User: The target is a DUF4440 domain-containing protein from Burkholderiaceae.

Target sequence: MNEADVQQEVIRLEQARCRALIEADIGSLEKLVSDDVVHVHANGKTDDKAAYLSMVEKQIRFLEASRQELDVRVYGDAAIATGRLDQVIELKQTAQRINMHVMTTQVWVKRDAIWQQVSQSQCQIGGFDLDTQLVGNPRH

Starting antibody Fv, numbered sequentially along each chain (H: heavy, L: light; target residues have no prefix): VH: EVQLVESGGGLVQPGGSLRLSCAASGFTIENAFMHWVRQAPGKGLEWVASIVALLGYSYYADSVKGRFTISADTSKNTAYLQMNSLRAEDTAVYYCARSQGLGLAYWGQGTLVTVSS VL: DIQMTQSPSSLSASVGDRVTITCRASQRDRGNNVLAWYQQKPGKAPKLLIYSNDKRASGVPSRFSGSRSGTDFTLTISSLQPEDFATYYCQQITKGFIITFGQGTKVEIK

The predicted pose of the binder on its target:
């Protein structure tokens, strides 16, 4: 696989991760993130794989997760993806919705011909916003 | 049943410190918006601070920024308000509250903090 | 940020009267304001009555309603009952998570 093919594959995998978040597809997420993943939230809180999957399954509904541009740099069997991620989440327990805008840096590693995410760090772009749309008005 | 029980209030001198606790039951504090709201004797309600522990973000009223810290210990299902550099105008009943949607639907009984010489 | 001006500061009314309390936001919060209303009896914690401008909280009698016109928000008690003696507060939350309460309105039963 040449460098451009790796870049396209990592972009495809990140888009699949965003779709899996929206669909709450835990099986796909289990394949996309490594067993040793470290997921760092914008405030510095870290999650391992079990905590990350539990968050998606039990605590947060992802209503939107989108990438504008994703810059992928390839270093052999590792790739670093940097770009903006825009998300709308809902806290399942309380039905509060939050608009989140972050810059992410991700590390993807190829092991046994399979690329998996081993790290993601988020940096907040401005403040997060409370979604004040009235309940029952889905976002389009 | 959702319950919030505040504790840790008392008498303290100006410049002193107190830590308030809000023990929660009937829900998991980690993925809730938790708030502290205070009421000075004979006065109205004043928001103090909020936290969403799952996201790790905290918000403060201007009157308490730099002096107060809201936190949560999810293993104890408890929110805290660390109050430093206390002033006479911080004298109030301090309520813990939890959001439901865009309203503060659940409240504790309050704990009294008195700051005086 | 956004100030909430509540009026009147107090009122007296008879059982069965229609009571109206008004809250004015000093400005819109990026095109919208979202208000809640609370009832507080002496020595008790506040109780949520109305959220999202006009939605009644669980267990709140239908005589309580909220409405909005621009930056003016109204709590109406359609037929005042003896148990409605209390102080009422409006409250806004901004998109930036800032919470502001009105000064309160004391309702006394004649």
């Amino acid at each position: 696989m040449n460098e451009a093919d790796v870049q396209q594959e990592v972009i495809r995998l990140e888009q699949a991760r965003c779709r899996a978040l929206i669909e709450a597809d835990i099986g796909s997420l289990e394949k996309l993130v490594s067993d040793d993943v470290v997921h760092v939230h914008a405030n510095g809180k870290t999650d391992d794989k079990a905590a990350y999957l539990s968050m998606v399954e039990k605590q947060i509904r992802f209503l939107e997760a989108s990438r504008q541009e994703l810059d992928v740099r390839v270093y052999g069997d590792a790739a670093i993806a940097t770009g903006r991620l825009d998300q709308v989440i809902e806290l399942k327990q309380t039905a509060q919705r939050i608009n989140m805008h972050v810059m992410t840096t991700q590390v993807w590693v190829k092991r046994d011909a399979i690329w998996q995410q081993v790290s993601q760090s988020q940096c907040q772009i401005g403040g997060f916003d409370l979604d004040t749309q009235l309940v029952g008005n889905p976002r389009h | 049943e959702v319950q919030l029980v505040e504790s840790g209030g008392g008498l303290v001198q100006p410049g002193g410190s107190l830590r308030l606790s809000c023990a929660a039951s009937g829900f998991t504090i980690e993925n809730a918006f938790m708030h502290w709201v205070r009421q000075a004797p004979g006065k109205g309600l004043e928001w103090v601070a909020s936290i969403v522990a799952l996201l790790g973000y905290s918000y403060y009223a201007d009157s308490v920024k730099g002096r107060f810290t809201i936190s949560a210990d999810t293993s104890k299902n408890t929110a805290y308000l660390q109050m430093n550099s206390l002033r006479a105008e911080d004298t109030a009943v301090y309520y813990c509250a939890r959001s439901q949607g865009l309203g503060l639907a659940y409240w504790g009984q309050g704990t009294l903090v008195t700051v005086s010489s | 940020d956004i100030q909430m001006t509540q009026s009147p500061s107090s009122l007296s009314a008879s059982v069965g009267d229609r009571v109206t309390i008004t809250c004015r936001a000093s400005q819109r919060d990026r095109g919208n304001n979202v208000l809640a209303w609370y009832q507080q009896k002496p020595g008790k914690a506040p109780k949520l009555l109305i959220y999202s401008n006009d939605k009644r909280a669980s267990g709140v009698p239908s005589r309580f309603s909220g409405s909005r016109s621009g930056t003016d928000f109204t709590l109406t008690i359609s037929s005042l009952q003896p148990e409605d003696f209390a102080t009422y507060y409006c409250q806004q939350i901004t998109k930036g998570f800032i919470i502001t309460f009105g000064q309160g309105t004391k309702v006394e039963i004649k």

Advisor: All structures and binding outcomes here are computed predictions, not laboratory measurements.

User: What does H:Leu102→Asn/L:Lys55→Tyr do to the starting design?

Advisor: Predicted binding is reduced. In CDR-H3, H:Leu102 rests against the target's loop residues Leu130 and Thr132, whereas polar asparagine finds no lasting contact, suggesting that this spot needs a nonpolar side chain. The new CDR-L2 tyrosine reaches Arg139, but the starting design remains the parent.

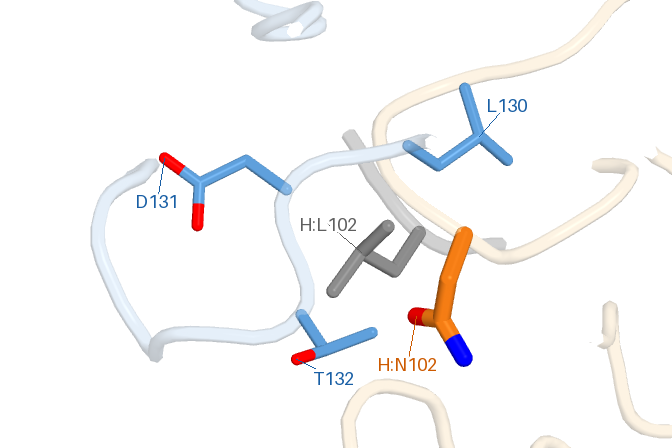
H:Leu102→Asn near Leu130 and Thr132, with the old side chain gray, the new one orange and target residues blue. Throughout, dashed lines are the polar contacts of just the one model drawn; some don't hold up in repeat predictions, and the text doesn't count them.

User: How about H:Tyr57→His/H:Gly101→Tyr?

Advisor: Computed binding goes down. In CDR-H2, histidine keeps the hydrogen bond to Gln124 and the contact with Phe128 but loses Ala42. In CDR-H3, tyrosine preserves glycine's backbone bonds to Thr94 and Gln96 and adds Ala95. Either replacement could be responsible, and neither is kept.

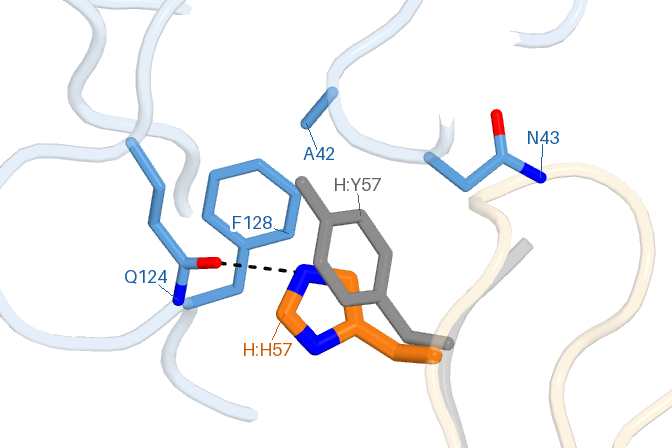
H:Tyr57→His beside Ala42, Gln124 and Phe128.

User: And H:Leu54→Tyr/H:Arg98→Trp?

Advisor: The modelled interaction gets weaker. The CDR-H2 tyrosine trades Gln59 for His41, Met55 and Ile89, while the CDR-H3 tryptophan settles against Gln93 and Thr94. However, H:Glu30 and H:Asn31 lose their hydrogen bonds to Gln59 and Gln93, so the added bulk may displace CDR-H1.

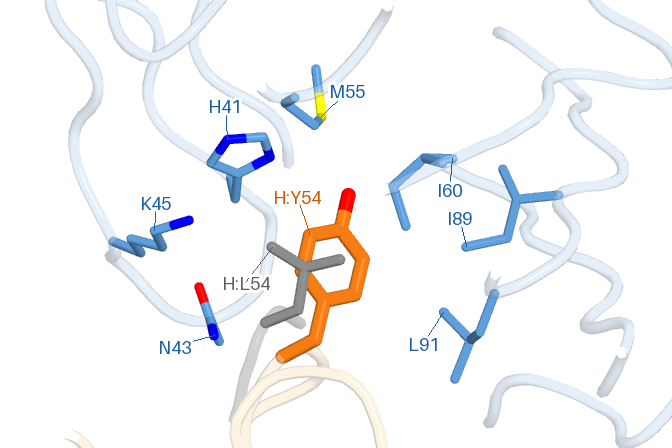
H:Leu54→Tyr among His41, Met55, Ile60 and Ile89.

User: What happens with L:Asn32→Leu/L:Lys95→Arg?

Advisor: Predicted binding falls sharply. Arginine in CDR-L3 retains the backbone bond to Leu130 but loses lysine's hydrogen bond to Thr132, and the CDR-L1 leucine gives up asparagine's faint contact with that residue. H:Phe33 also leaves Leu91 and Ile98. These changes do not clearly explain so large a drop.

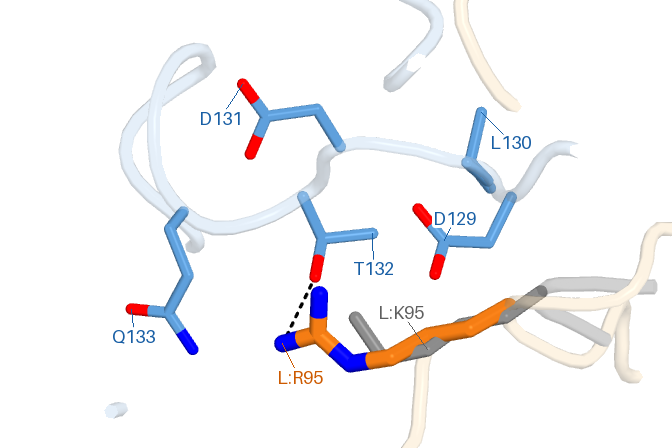
L:Lys95→Arg beside Leu130 and Thr132.

User: What about H:Tyr57→Ala/H:Ser58→Glu?

Advisor: Predicted binding is improved, and this candidate becomes the parent. Alanine gives up tyrosine's contacts with Ala42 and Gln124 and only grazes Phe128, while position 58 has no stable partner before or after. Elsewhere, H:Val52 gains Leu91 and H:Arg98 gains Thr94. Removing the ring may let CDR-H2 settle differently, though glutamate could also contribute.

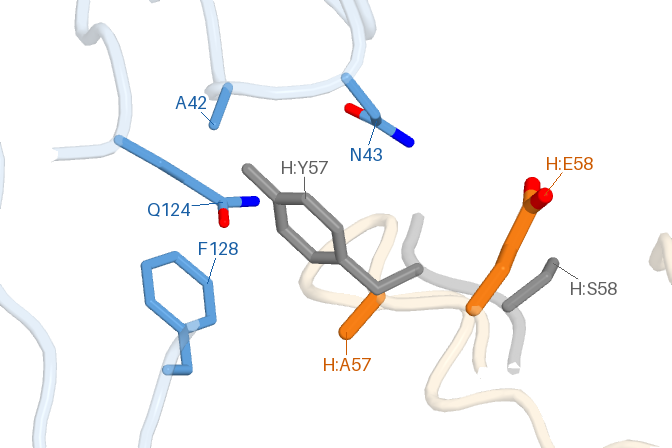
H:Tyr57→Ala/H:Ser58→Glu near Ala42, Asn43, Gln124 and Phe128.

User: How does H:Gly101→Tyr/L:Ile93→Phe compare with that parent?

Advisor: The modelled interaction gets stronger, so both replacements carry forward. Tyrosine keeps the backbone bonds to Thr94 and Gln96 and adds nonpolar contact with Ala95 and Val135. In CDR-L3, phenylalanine meets Leu130 as isoleucine did. H:Tyr59 now hydrogen-bonds to Gln124 and the Phe128 backbone, although H:Glu30 loses its salt bridge to Lys45. The same tyrosine appeared in a weaker candidate earlier, so its value may depend on the accompanying changes.

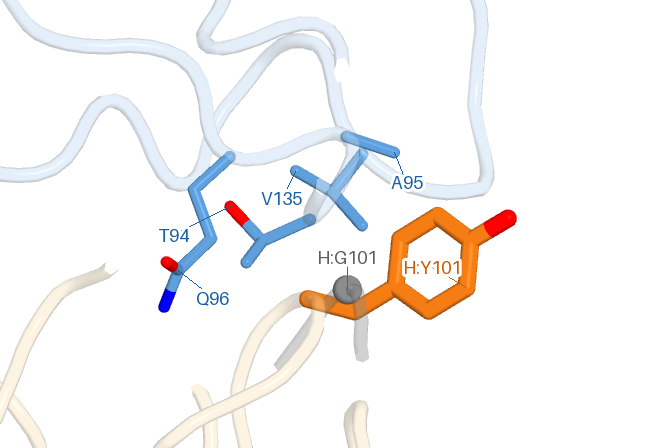
H:Gly101→Tyr with Thr94, Ala95, Gln96 and Val135.

User: What does H:Ala53→Pro/H:Glu58→Met do?

Advisor: It is expected to hurt. In the current parent, H:Glu58 hydrogen-bonds to the loop residue Asn43, which methionine merely brushes. Proline, like alanine, hardly reaches Lys45, and H:Tyr59 loses its bond to Gln124. The missing polar bonds are a plausible cause, as is proline's rigidity.

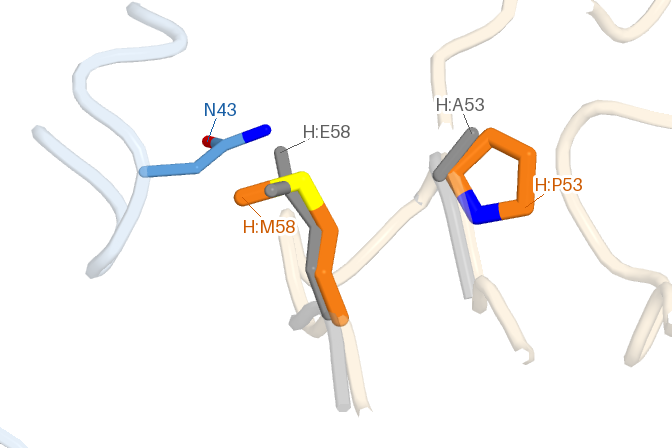
H:Ala53→Pro/H:Glu58→Met with Asn43.

User: And H:Asn31→Leu/H:Leu102→Ile?

Advisor: Computed binding goes down steeply. The CDR-H1 leucine touches Gln59 but can hydrogen-bond to Gln93 only through its backbone, where asparagine used its side chain. Isoleucine holds Leu130 and Thr132 but misses Val135. Both polarity at 31 and shape at 102 may matter.

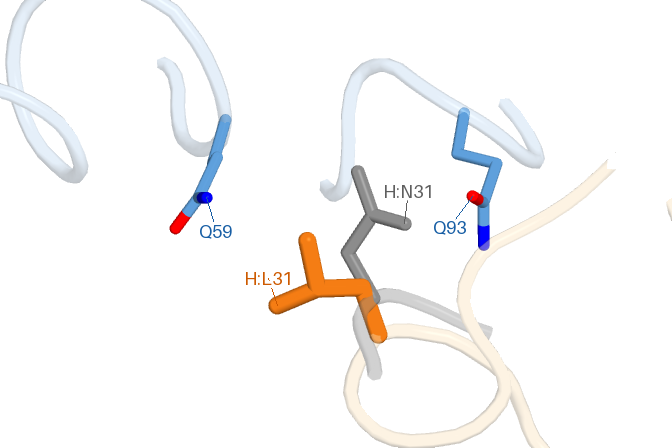
H:Asn31→Leu with Gln59 and Gln93.

User: How does H:Leu54→Gln/H:Gly56→Tyr fare?

Advisor: The modelled interaction gets much weaker. H:Leu54 lies against helix residues Met55 and Gln59 and neighbouring Ile60, with a backbone bond to Lys45. Glutamine keeps only Ile60, probably suiting this largely nonpolar patch poorly. Tyrosine presses on Asn43 and Lys45 and may crowd the loop, since H:Leu55 loses its backbone bond to His41.

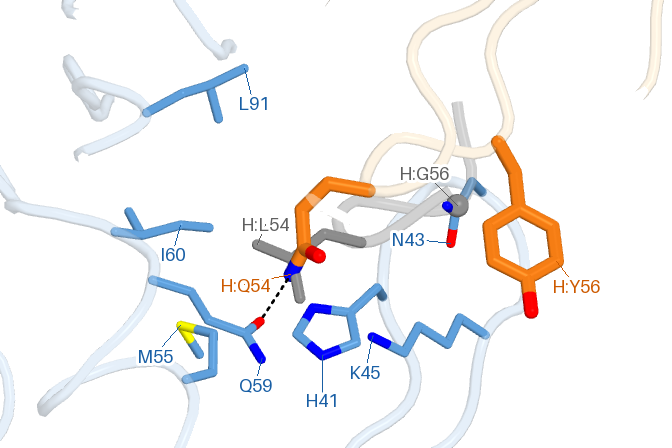
H:Leu54→Gln/H:Gly56→Tyr near Asn43, Lys45, Met55, Gln59 and Ile60.

User: What about H:Leu55→Ala/H:Glu58→Gln?

Advisor: Predicted binding is greatly reduced, and the binder shifts on the target. Alanine loses leucine's hydrophobic contacts with strand residues Ile89 and Met100 and its bond to His41, ending up by Gln124 and Phe128. Glutamine does not maintain the bond to Asn43. The shift suggests that one or both original residues anchor CDR-H2.

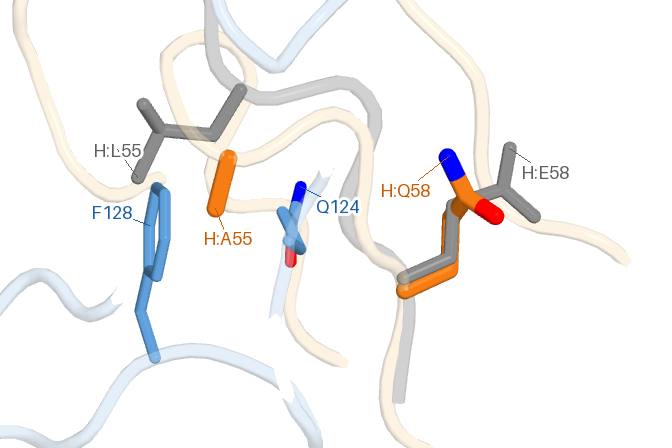
H:Leu55→Ala/H:Glu58→Gln near Gln124 and Phe128, with the old binder overlaid on the new pose.

User: And L:Arg30→Tyr/L:Phe93→Ile?

Advisor: This pair is expected to hurt. In CDR-L1, arginine forms a salt bridge with Asp129 and a hydrogen bond to the Leu130 backbone, while uncharged tyrosine makes no lasting contact. Isoleucine still touches Leu130, but H:Tyr59 loses its hydrogen bonds. The lost charge pair is a likely contributor.

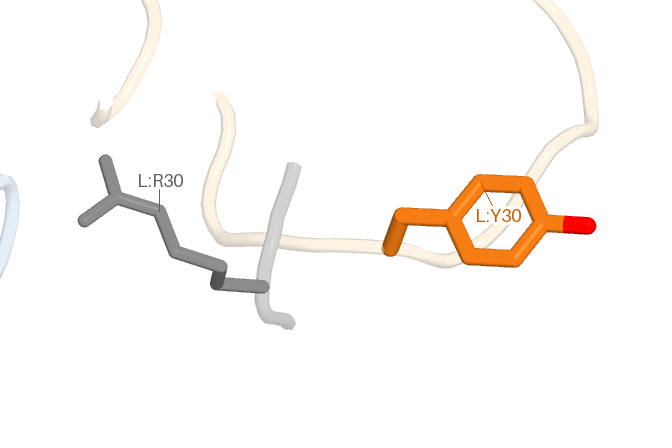
L:Arg30→Tyr with the old binder overlaid on the new pose and no target residue close enough to draw.

User: What happens with H:Ala53→Ile/L:Phe93→Val?

Advisor: Computed binding drops a long way. Isoleucine loses alanine's light touch on Lys45, and valine still reaches Leu130, so the direct contacts explain little. Bonds from H:Leu54 to Lys45 and from H:Tyr59 to Gln124 disappear, hinting that CDR-H2 is disturbed.

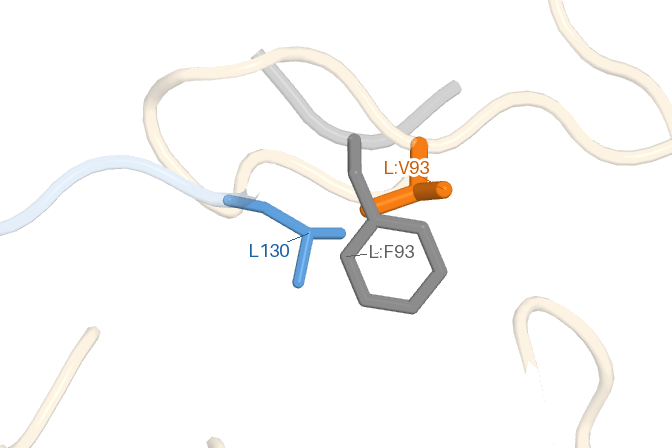
L:Phe93→Val against Leu130.

User: How about H:Leu55→Phe/H:Tyr59→Ala?

Advisor: The modelled interaction weakens. Phenylalanine keeps Ile89 and gains Ile98 and Phe128, but loses Met100 and the backbone bond to His41. Alanine cannot make tyrosine's hydrogen bonds to Gln124 and Phe128, and the new aromatic contacts apparently do not compensate.

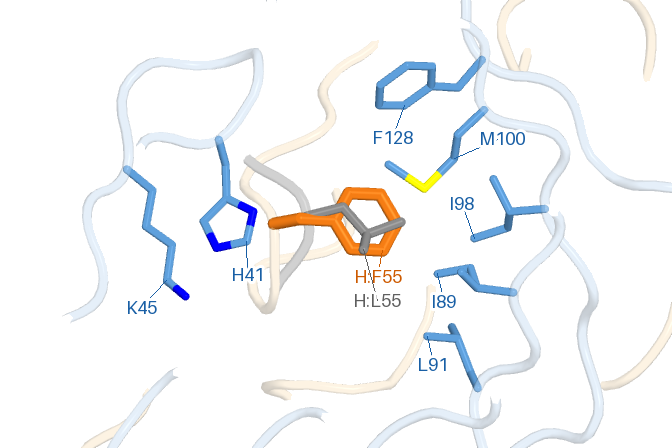
H:Leu55→Phe among His41, Ile89, Ile98, Met100 and Phe128.

User: What does H:Gly56→Leu/L:Phe97→Leu do?

Advisor: Predicted binding is strongly reduced. In CDR-L3, phenylalanine spans Ile98, Phe128, Asp129 and Leu130, whereas leucine reaches only Leu130. The leucine at H:56 meets Asn43, but its neighbours lose their backbone bonds to Lys45 and His41. This resembles the tyrosine candidate and suggests there is little room for a side chain here.

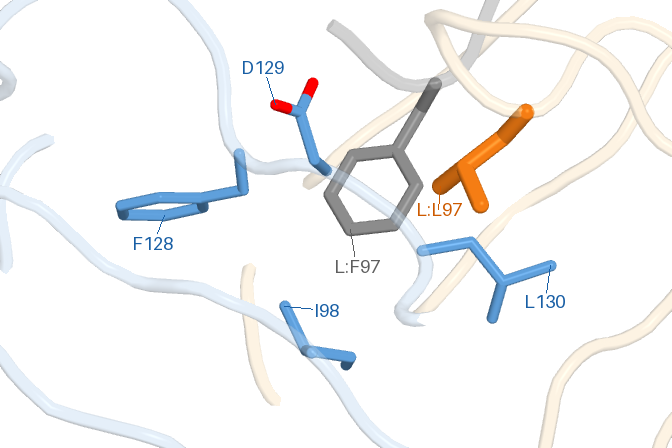
L:Phe97→Leu with Ile98, Phe128, Asp129 and Leu130.

User: And H:Asn31→Ser/H:Leu54→Val?

Advisor: Computed binding goes up, making this candidate the parent. Serine hydrogen-bonds to Gln93 through both side chain and backbone and also touches Gln59. Valine loses the backbone bond to Lys45 but holds Met55, Gln59 and Ile60, and H:Val52 regains Leu91. Smaller residues of the same chemical character may fit more closely, though their separate effects are unknown.

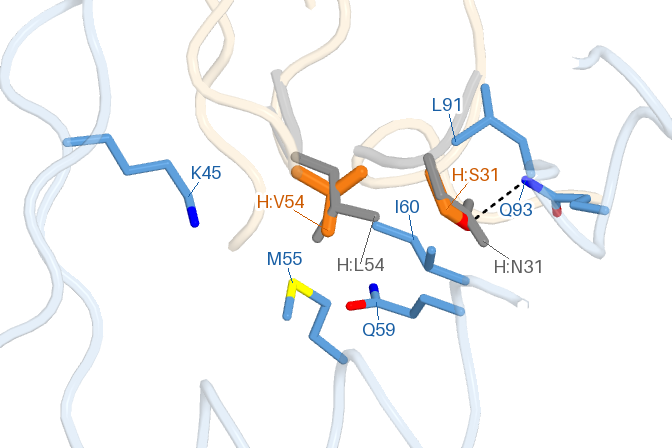
H:Asn31→Ser/H:Leu54→Val with Met55, Gln59, Ile60 and Gln93.

User: What about H:Ala32→Val/L:Phe93→Ile?

Advisor: Predicted binding is reduced, so the parent stays. Valine presses on Gln93 and Thr94, which alanine only skims, but H:Phe27 loses contact with Gln93 and H:Ser31 loses its backbone bond there, possibly through crowding. Isoleucine keeps Leu130, though H:Phe33 moves off it.

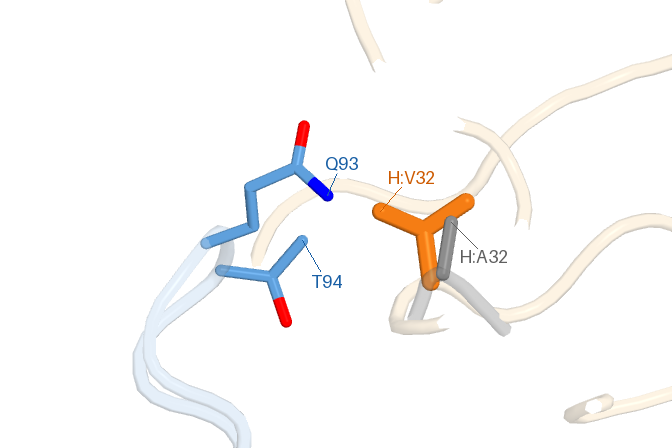
H:Ala32→Val beside Gln93 and Thr94.

User: Which design comes out best, and what does this target want?

Advisor: The best carries H:Asn31→Ser/H:Leu54→Val/H:Tyr57→Ala/H:Ser58→Glu/H:Gly101→Tyr/L:Ile93→Phe. Its predicted binding is far stronger than the starting design's, and its interface is confidently modelled.

Final sequence: VH: EVQLVESGGGLVQPGGSLRLSCAASGFTIESAFMHWVRQAPGKGLEWVASIVAVLGAEYYADSVKGRFTISADTSKNTAYLQMNSLRAEDTAVYYCARSQYLGLAYWGQGTLVTVSS VL: DIQMTQSPSSLSASVGDRVTITCRASQRDRGNNVLAWYQQKPGKAPKLLIYSNDKRASGVPSRFSGSRSGTDFTLTISSLQPEDFATYYCQQFTKGFIITFGQGTKVEIK

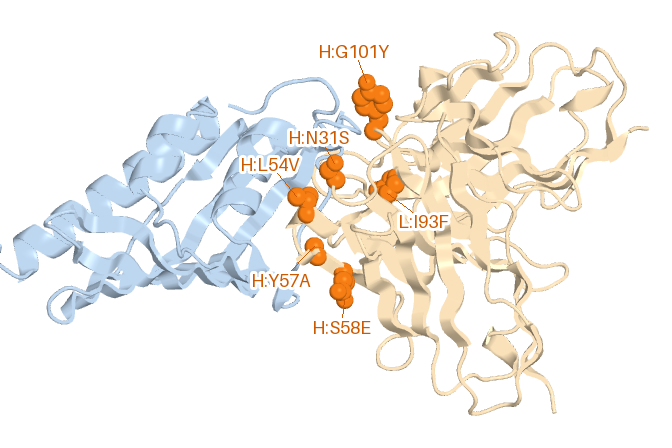
The final complex, with the target pale blue, the binder pale orange and side chains that differ from the start as orange spheres.

Since replacements came in pairs, the preferences at single positions are inferences. Along the target's loop from Phe128 to Val135, the predictions favor hydrophobic cover from H:Leu102, L:Phe93 and L:Phe97, with a positive L:Arg30 opposite Asp129. At the loop around Gln93, they favor a small polar H:Ser31 and the backbone bonds of H:Tyr101, whose ring reaches Ala95 and Val135.

In CDR-H2, they favor compact aliphatic residues, with H:Val54 against Met55 and Ile60 and H:Leu55 against Ile89 and Met100. A small H:Ala57 sits beside hydrogen-bonding partners for Asn43 and Gln124, namely H:Glu58 and H:Tyr59.

The predictions argue against extra bulk at H:32, H:53, H:54 and H:56, polar residues at H:54 or H:102, and smaller side chains at H:55, H:59, L:93 or L:97. New contacts tend not to improve computed binding when they come at the cost of neighbouring hydrogen bonds.